# An antibody Fv against ribosomal protein uL18

The surface this antibody covers on uL18, a large ribosomal subunit protein from Bacteria candidate phyla, consists of two helices and their adjoining loops. It mixes hydrophobic side chains with acidic and basic ones.

Target sequence: MKQRTKQALRKRRQQRIRAKISGSEIRPRIAVFRSHQHLYVQFIDDTKGQTLVSASDKELENGTPIEKARQLGLIAAKKAQEKHIAQAVFDRSGYAYHGRVKAIAEGIREGGLQV

Starting Fv: VH: QVQLVQSGGGVVQPRRSLRLSCAASGFTFSKYDMHWVRQAPGKGLEWVAVIIYDGRSKYYADSVKGRFTVSRDNSKNTLYLQMNSLRAEDTSVYYCARYNLGFLRPSPNPGDLFTWGQGTLVTVSS VL: QPVLTQPPSASGSPGQRVTISCSGSSSNIRLLGVNWYQQLPGTAPKLLIYSNDKRASGVPDRFSGSKSGTSASLAISGLQSEDEAVYYCAALDIGPKIELVFGGGTKLTVL

Structure prediction before any mutation:
Amino acid sequence: MKQRTKQALRKRRQQRIRAKISGSEIRPRIAVFRSHQHLYVQFIDDTKGQTLVSASDKELENGTPIEKARQLGLIAAKKAQEKHIAQAVFDRSGYAYHGRVKAIAEGIREGGLQV
Amino acid sequence: QVQLVQSGGGVVQPRRSLRLSCAASGFTFSKYDMHWVRQAPGKGLEWVAVIIYDGRSKYYADSVKGRFTVSRDNSKNTLYLQMNSLRAEDTSVYYCARYNLGFLRPSPNPGDLFTWGQGTLVTVSS
Amino acid sequence: QPVLTQPPSASGSPGQRVTISCSGSSSNIRLLGVNWYQQLPGTAPKLLIYSNDKRASGVPDRFSGSKSGTSASLAISGLQSEDEAVYYCAALDIGPKIELVFGGGTKLTVL
């Protein structure tokens, strides 16, 4: 019951965020995904259902989990810059804005994207 | 035309302070990270500090951490380096530089993202 | 602090091709790329190559850059006497902090 409740609450928060935030080619939606071992960041054009930029922490070997999340944000921003993306809207994937999700957003900001 | 014009150098005694300035023009200063780089006489280039475009994050070389402070005034398009507790080994030509991740911002001359100032000599001697 | 490693010197005769290497890491060259600067005696460094292989404005096409993994190379073909200078590689590094790192410089002598 507790696992189902946490997943259900996360799904509801995610659905509310997506209903208010939509990405485009000029201003994509930034989504964060977790696996058991890795974090992923995607820049998504919702008007075409396309992922414009994708980055992961698979090759980041140095740092605490928070530091690696910030580095991931910086890498994602660099990849977005190479595709001429100057701004984006952040989608926290239903998670609270703290911990590693906040660190990713700070790294993206430090990389020069308006979020 | 992108320009970085430096001022504030000179001769100063050890353990004293000096503030360097770097006036920017020809680009939207508030959108770019800014760096300080130095070169001791007859030596190579050494990074000193960075301040991120919005002024929130600052990073320093270990050799200057705790003694130097980088700052910026985006309303005046000016970058600063406050150098406290100066030592003889701080004697260098100091450069301000625009150096950013990737080519995020459109520019007719993309190499302009890596523009340096003319350099300012700081001499620390008794 | 992270470092970029260059040979301290290089040499060649006029008309020859010279390469200058720069060895970095995954947190700088591989992920974020490399720039090259030329410093003529008594002058400030001048941007030569940016983003691994792009020539700065006014740089002759006999200068070229490349990157492979964590390493970069500057090549100068048709070597000329005015190419005698110190050459620096530079890269941003993303470790615990964001920092700009330089190689130690390569003094190129034209024989």

All structures and binding changes here are computed predictions, with no measurement to confirm them. Numbering is sequential along each chain. Binder residues are marked VH or VL, and unmarked residues belong to the target. Each candidate is built on, and compared with, the best so far: the working design.

## CDR-L3 and the surrounding loops

Q: VH I52 grazes R109 and E110, while VL P96 lies lightly against E67, R70 and Q71. Which direction does predicted binding move with VH I52H/VL P96D?

A: Downward, and no reliable pose emerges. Losing proline may loosen the loop, or aspartate may repel E67, but the histidine could equally be responsible.

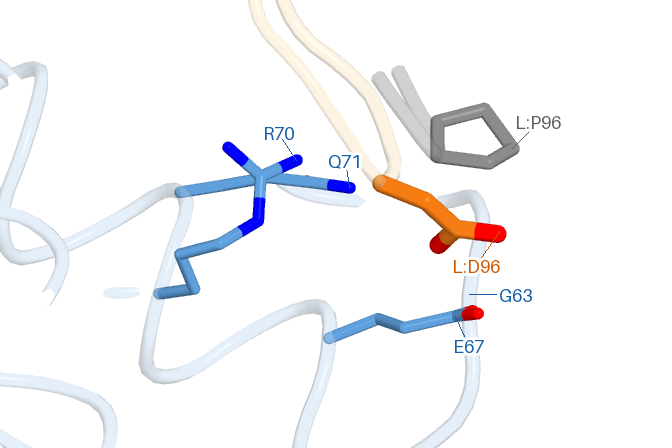
VL P96D, overlaid on the earlier pose near E67, R70 and Q71, with the old side chain gray, the new one orange and target residues blue. These views use one predicted model apiece and draw its polar contacts as dashes; the text follows the consensus of the predictions, so the two can differ.

Q: The backbone of VL G95 hydrogen-bonds to R70 and Q71. Suppose we swap in VL G95Q. Is that a predicted upgrade?

A: No, more of a wash. The glutamine bonds to the N62 backbone and rests against Q71, and VL P96 gains a backbone hydrogen bond to Q71. However, the glycine's bonds go and VL I98 leaves E110, so gains and losses may cancel. The starting Fv remains the working design.

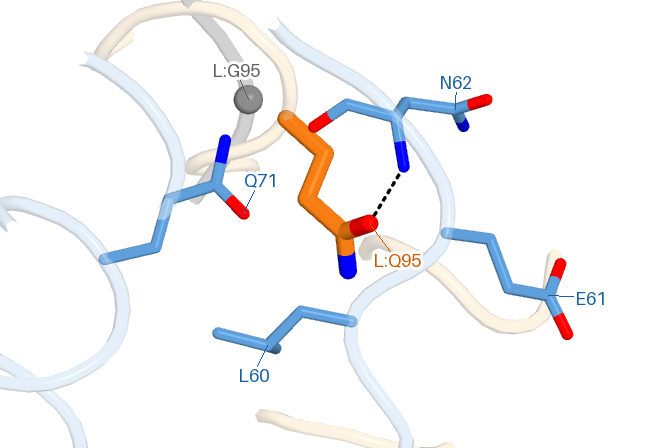
VL G95Q beside L60, E61, N62 and Q71.

Q: VL L32 lies against K78, and VL K97 just reaches R70. Is VL L32Y/K97Y predicted to bind worse than the working design?

A: Yes, worse, with an uncertain placement on the target. The aromatic rings may be too bulky, though neither is tested alone.

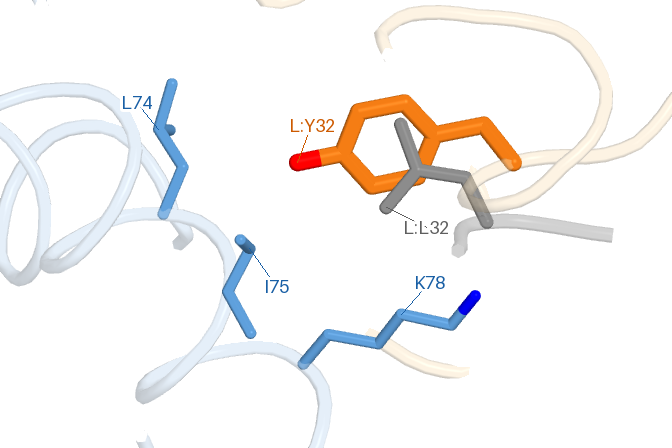
VL L32Y with L74, I75 and K78.

Q: VH R56 presses against the like-charged R109, and VL I98 contacts L74 and E110. Which way does modelled binding go with VH R56S/VL I98L?

A: Downward, without a dependable pose. Any relief from charge repulsion may be outweighed by lost arginine packing or by leucine's different branching.

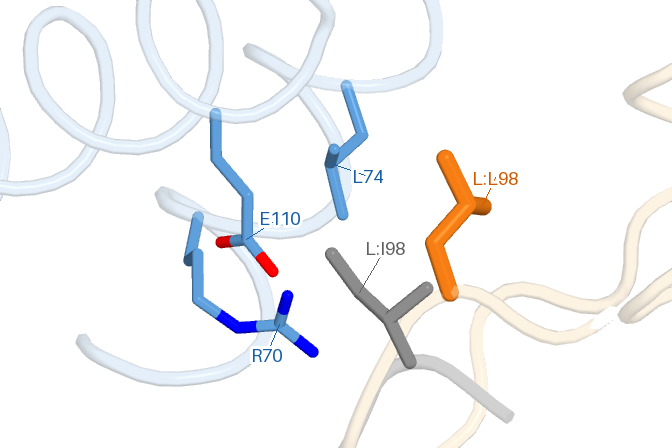
VL I98L with R70, L74 and E110.

Q: Suppose VL L32S/G95E replaces the leucine on K78 and the glycine bonded to R70 and Q71. Should we expect an upgrade?

A: No, a predicted downgrade, and the complex is poorly defined. Serine offers less packing surface, and glutamate brings negative charge toward an already acidic target loop. Since glutamine is tolerated there, size alone seems an unlikely problem at VL 95.

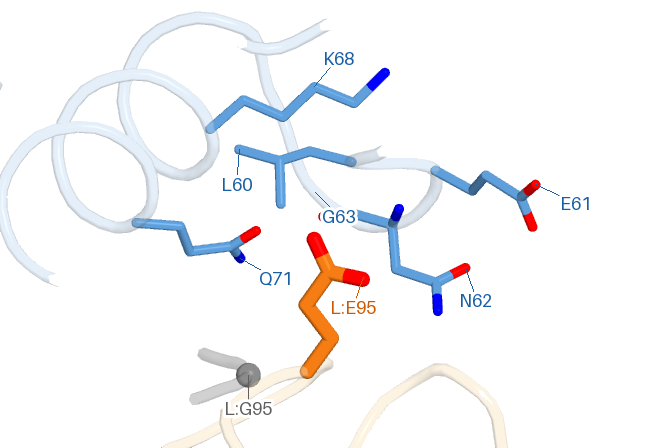
VL G95E, overlaid on the earlier pose near E61, N62, K68 and Q71.

## The charged edges and the patch around L74

Q: VL R30 forms a salt bridge with E59, while VH R56 sits against R109. Is VH R56D/VL R30V worse in predicted binding?

A: Yes, and its docking is unresolved. Aspartate could in principle complement R109, but valine cannot keep the E59 salt bridge, which may mask any benefit.

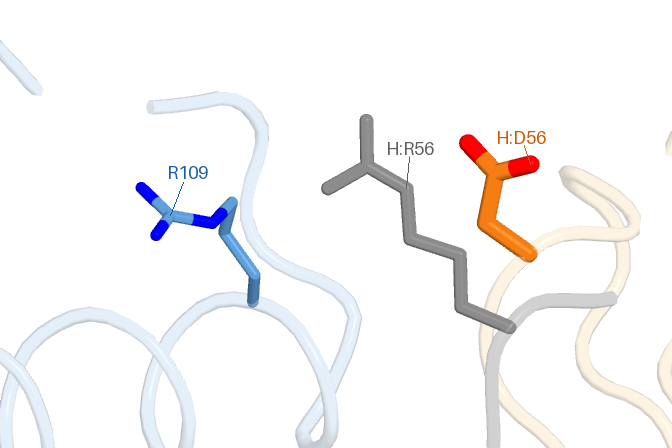
VH R56D near R109.

Q: VH L101 brushes G111, and VH G102 brushes Q81. Where does computed binding head with VH L101V/G102D?

A: Downward, with no trustworthy pose. Such faint contacts explain little, although a shorter hydrophobic side chain or the loss of glycine's flexibility could disturb CDR-H3.

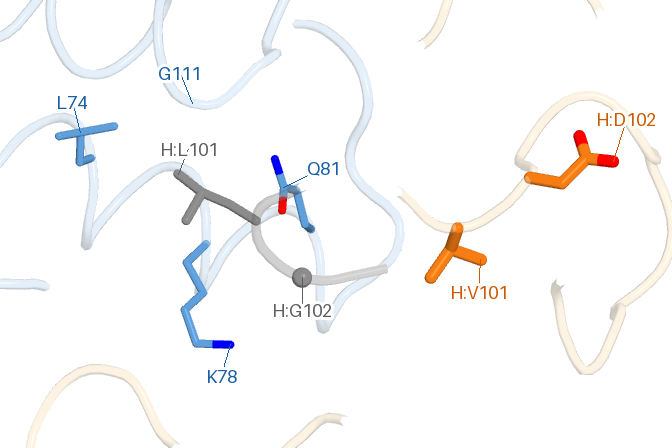
VH L101V/G102D, overlaid on the earlier pose near L74, K78, Q81 and G111.

Q: VL I94 nestles against L74 and I75. Suppose it becomes glutamine, in VL I94Q. Is that an upgrade in the model?

A: No, a downgrade, and the Fv has no convincing placement. This substitution stands alone, so the lesson is clearer: a polar amide probably makes a poor cover for this hydrophobic patch.

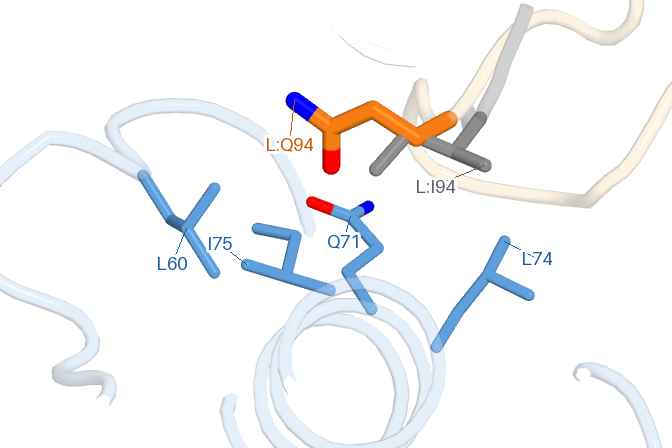
VL I94Q among L60, Q71, L74 and I75.

Q: VL R30 pairs with E59, and VL K97 skims R70. Is VL R30G/K97R expected to bind worse?

A: Yes, worse, again with an unsettled pose. Glycine gives up the salt bridge, while arginine keeps a positive charge near R70. Both candidates lacking VL R30 decline, suggesting that it matters, though each carries another substitution. The working design is still the starting Fv.

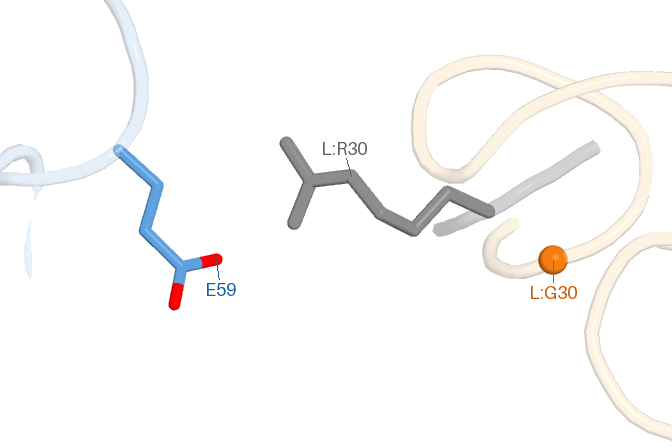
VL R30G near E59.

## CDR-L1 and the heavy-chain loops

Q: VL G33 makes no lasting contact with the target. Which direction does predicted binding move with VL G33D?

A: Sharply upward. The aspartate forms a salt bridge with K78, despite lying near the like-charged E82. VH L101 now packs against L74 and K78, and VH Y53 against G112, while VL G95 loses its bond to Q71. The new charge pair plausibly anchors K78 and helps the heavy chain settle. This becomes the working design.

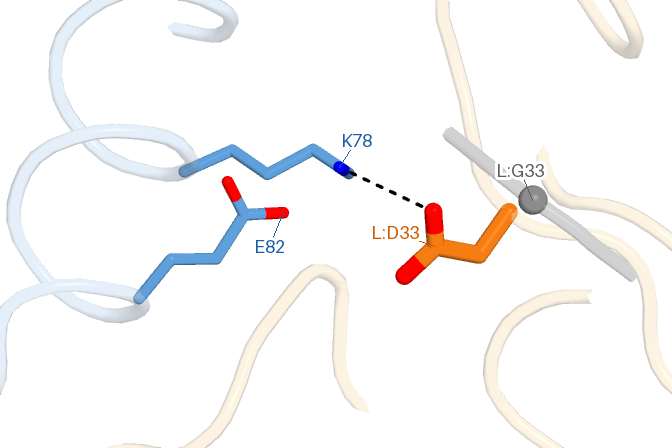
VL G33D with K78 and E82.

Q: VH R56 lies on R109, and VL D33 pairs with K78. Suppose we make VH R56S/VL D33G. Is that a predicted upgrade?

A: No, a large downgrade, leaving no credible pose. Undoing the K78 salt bridge is the likeliest cause, although the serine may contribute.

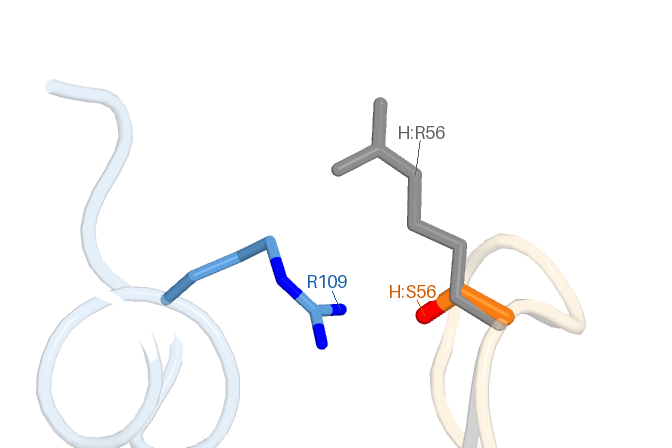
VH R56S, overlaid on the earlier pose beside R109.

Q: VH R56 contacts R109, and VH G102 has only a glancing contact with Q81. Is VH R56Y/G102L modelled as worse than the working design?

A: Yes, far worse. The tyrosine finds no steady partner, and the leucine only grazes Q81, G111 and G112. VL G95 regains its bond to Q71, but VH L101 comes away from L74 and K78. Replacing the neighbouring glycine may shift CDR-H3, though the tyrosine's share is unknown.

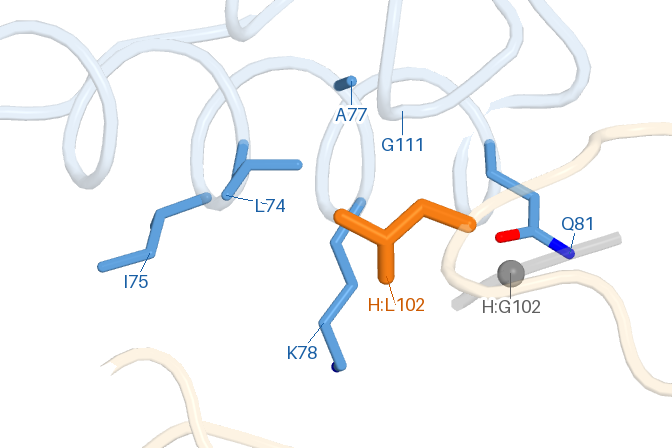
VH G102L near L74, K78, Q81 and G111.

Q: VL L32 packs along K78 while VL D33 pairs with its charge. Which way does expected binding move with VL L32P/D33E?

A: Steeply downward. Glutamate keeps the salt bridge, but proline hardly reaches K78. VH L101 also loses K78, and VL I94 loses a backbone hydrogen bond to Q71. Charge pairing alone seems insufficient: the packing around the lysine probably matters too, and either substitution could upset it.

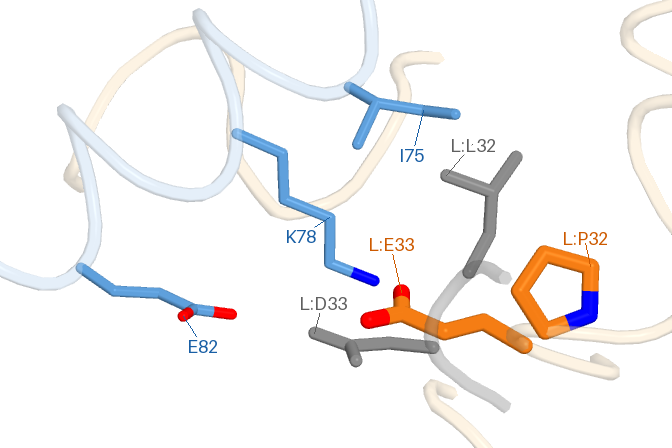
VL L32P/D33E with I75, K78 and E82.

Q: VH L101 rests on L74 and K78. Suppose we enlarge it with VH L101F. Does the prediction show an upgrade?

A: No, it is about even. Phenylalanine keeps both contacts and adds G111, while VH L104 picks up A86. The site appears to accept a larger hydrophobic group without rewarding it, and the working design keeps its leucine.

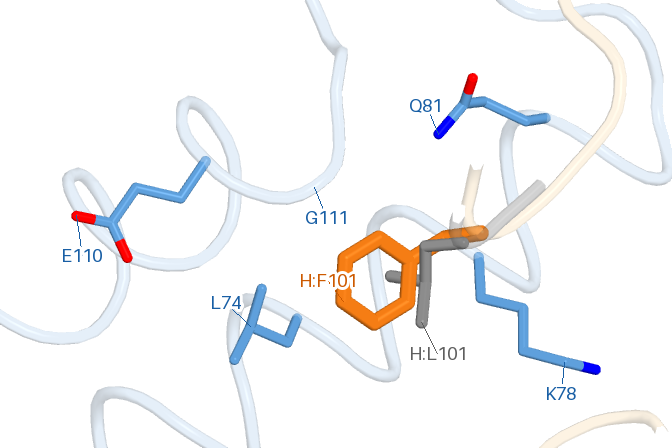
VH L101F with L74, K78 and G111.

Q: VH D54 forms a salt bridge with R109, and the VL G95 backbone bonds to R70. Is VH D54E/VL G95S predicted to bind worse?

A: No, it is better, and both substitutions are carried forward. The glutamate has no stable contact, and the serine only brushes N62 and Q71. VH Y53 gains packing on E110 and VL R30 on E59, while VH R56 leaves R109 and VH S57 stops packing against E110. These contacts do not clearly explain the gain, and neither substitution can take sole credit.

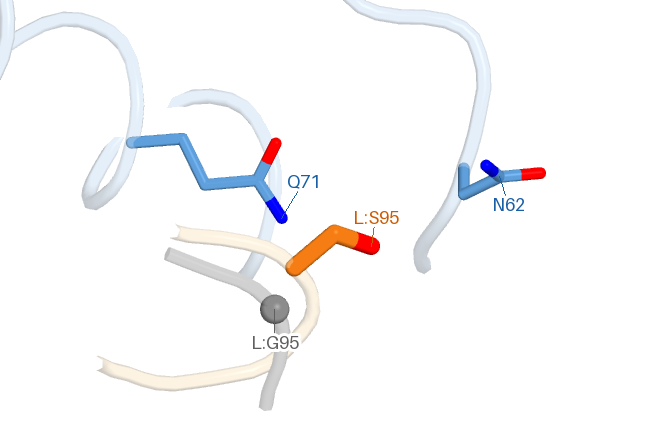
VL G95S beside N62 and Q71.

## What this surface asks of a binder

The best design overall combines VH D54E with VL G33D/G95S. It is predicted to bind far better than the starting Fv, with moderate confidence in the modelled interface.

Final Fv: VH: QVQLVQSGGGVVQPRRSLRLSCAASGFTFSKYDMHWVRQAPGKGLEWVAVIIYEGRSKYYADSVKGRFTVSRDNSKNTLYLQMNSLRAEDTSVYYCARYNLGFLRPSPNPGDLFTWGQGTLVTVSS VL: QPVLTQPPSASGSPGQRVTISCSGSSSNIRLLDVNWYQQLPGTAPKLLIYSNDKRASGVPDRFSGSKSGTSASLAISGLQSEDEAVYYCAALDISPKIELVFGGGTKLTVL

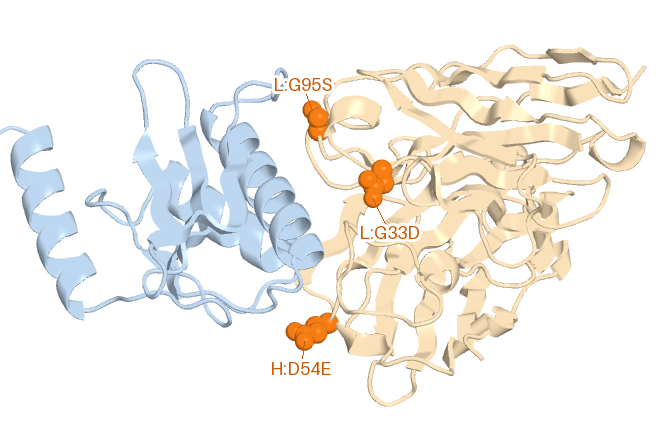
The whole final complex, with the target pale blue, the binder pale orange and side chains that differ from the start as orange spheres.

Above all, the predictions favor an aspartate at VL 33 to pair with K78, flanked by hydrophobic packing from VL L32 and VH L101, where phenylalanine does about as well. L74 and I75 suit nonpolar partners, with VL I94 covering both and VL I98 meeting L74.

On the other helix, E110 takes hydrogen bonds from the hydroxyl-bearing VH S57 and VH Y59, plus packing from VH I52 and VH Y53. That last tyrosine also bonds to the R109 backbone and joins VH L104 against G112. A salt bridge to R109 appears dispensable, and VL 95 can accommodate a neutral polar residue.

The predictions argue against a polar replacement like glutamine at VL 94 and against giving up the K78 charge pair. More tentatively, since the evidence comes from paired substitutions, they favor keeping VL R30, VL L32, VH R56 and VH G102, and avoiding acidic residues at VL 95 and VL 96.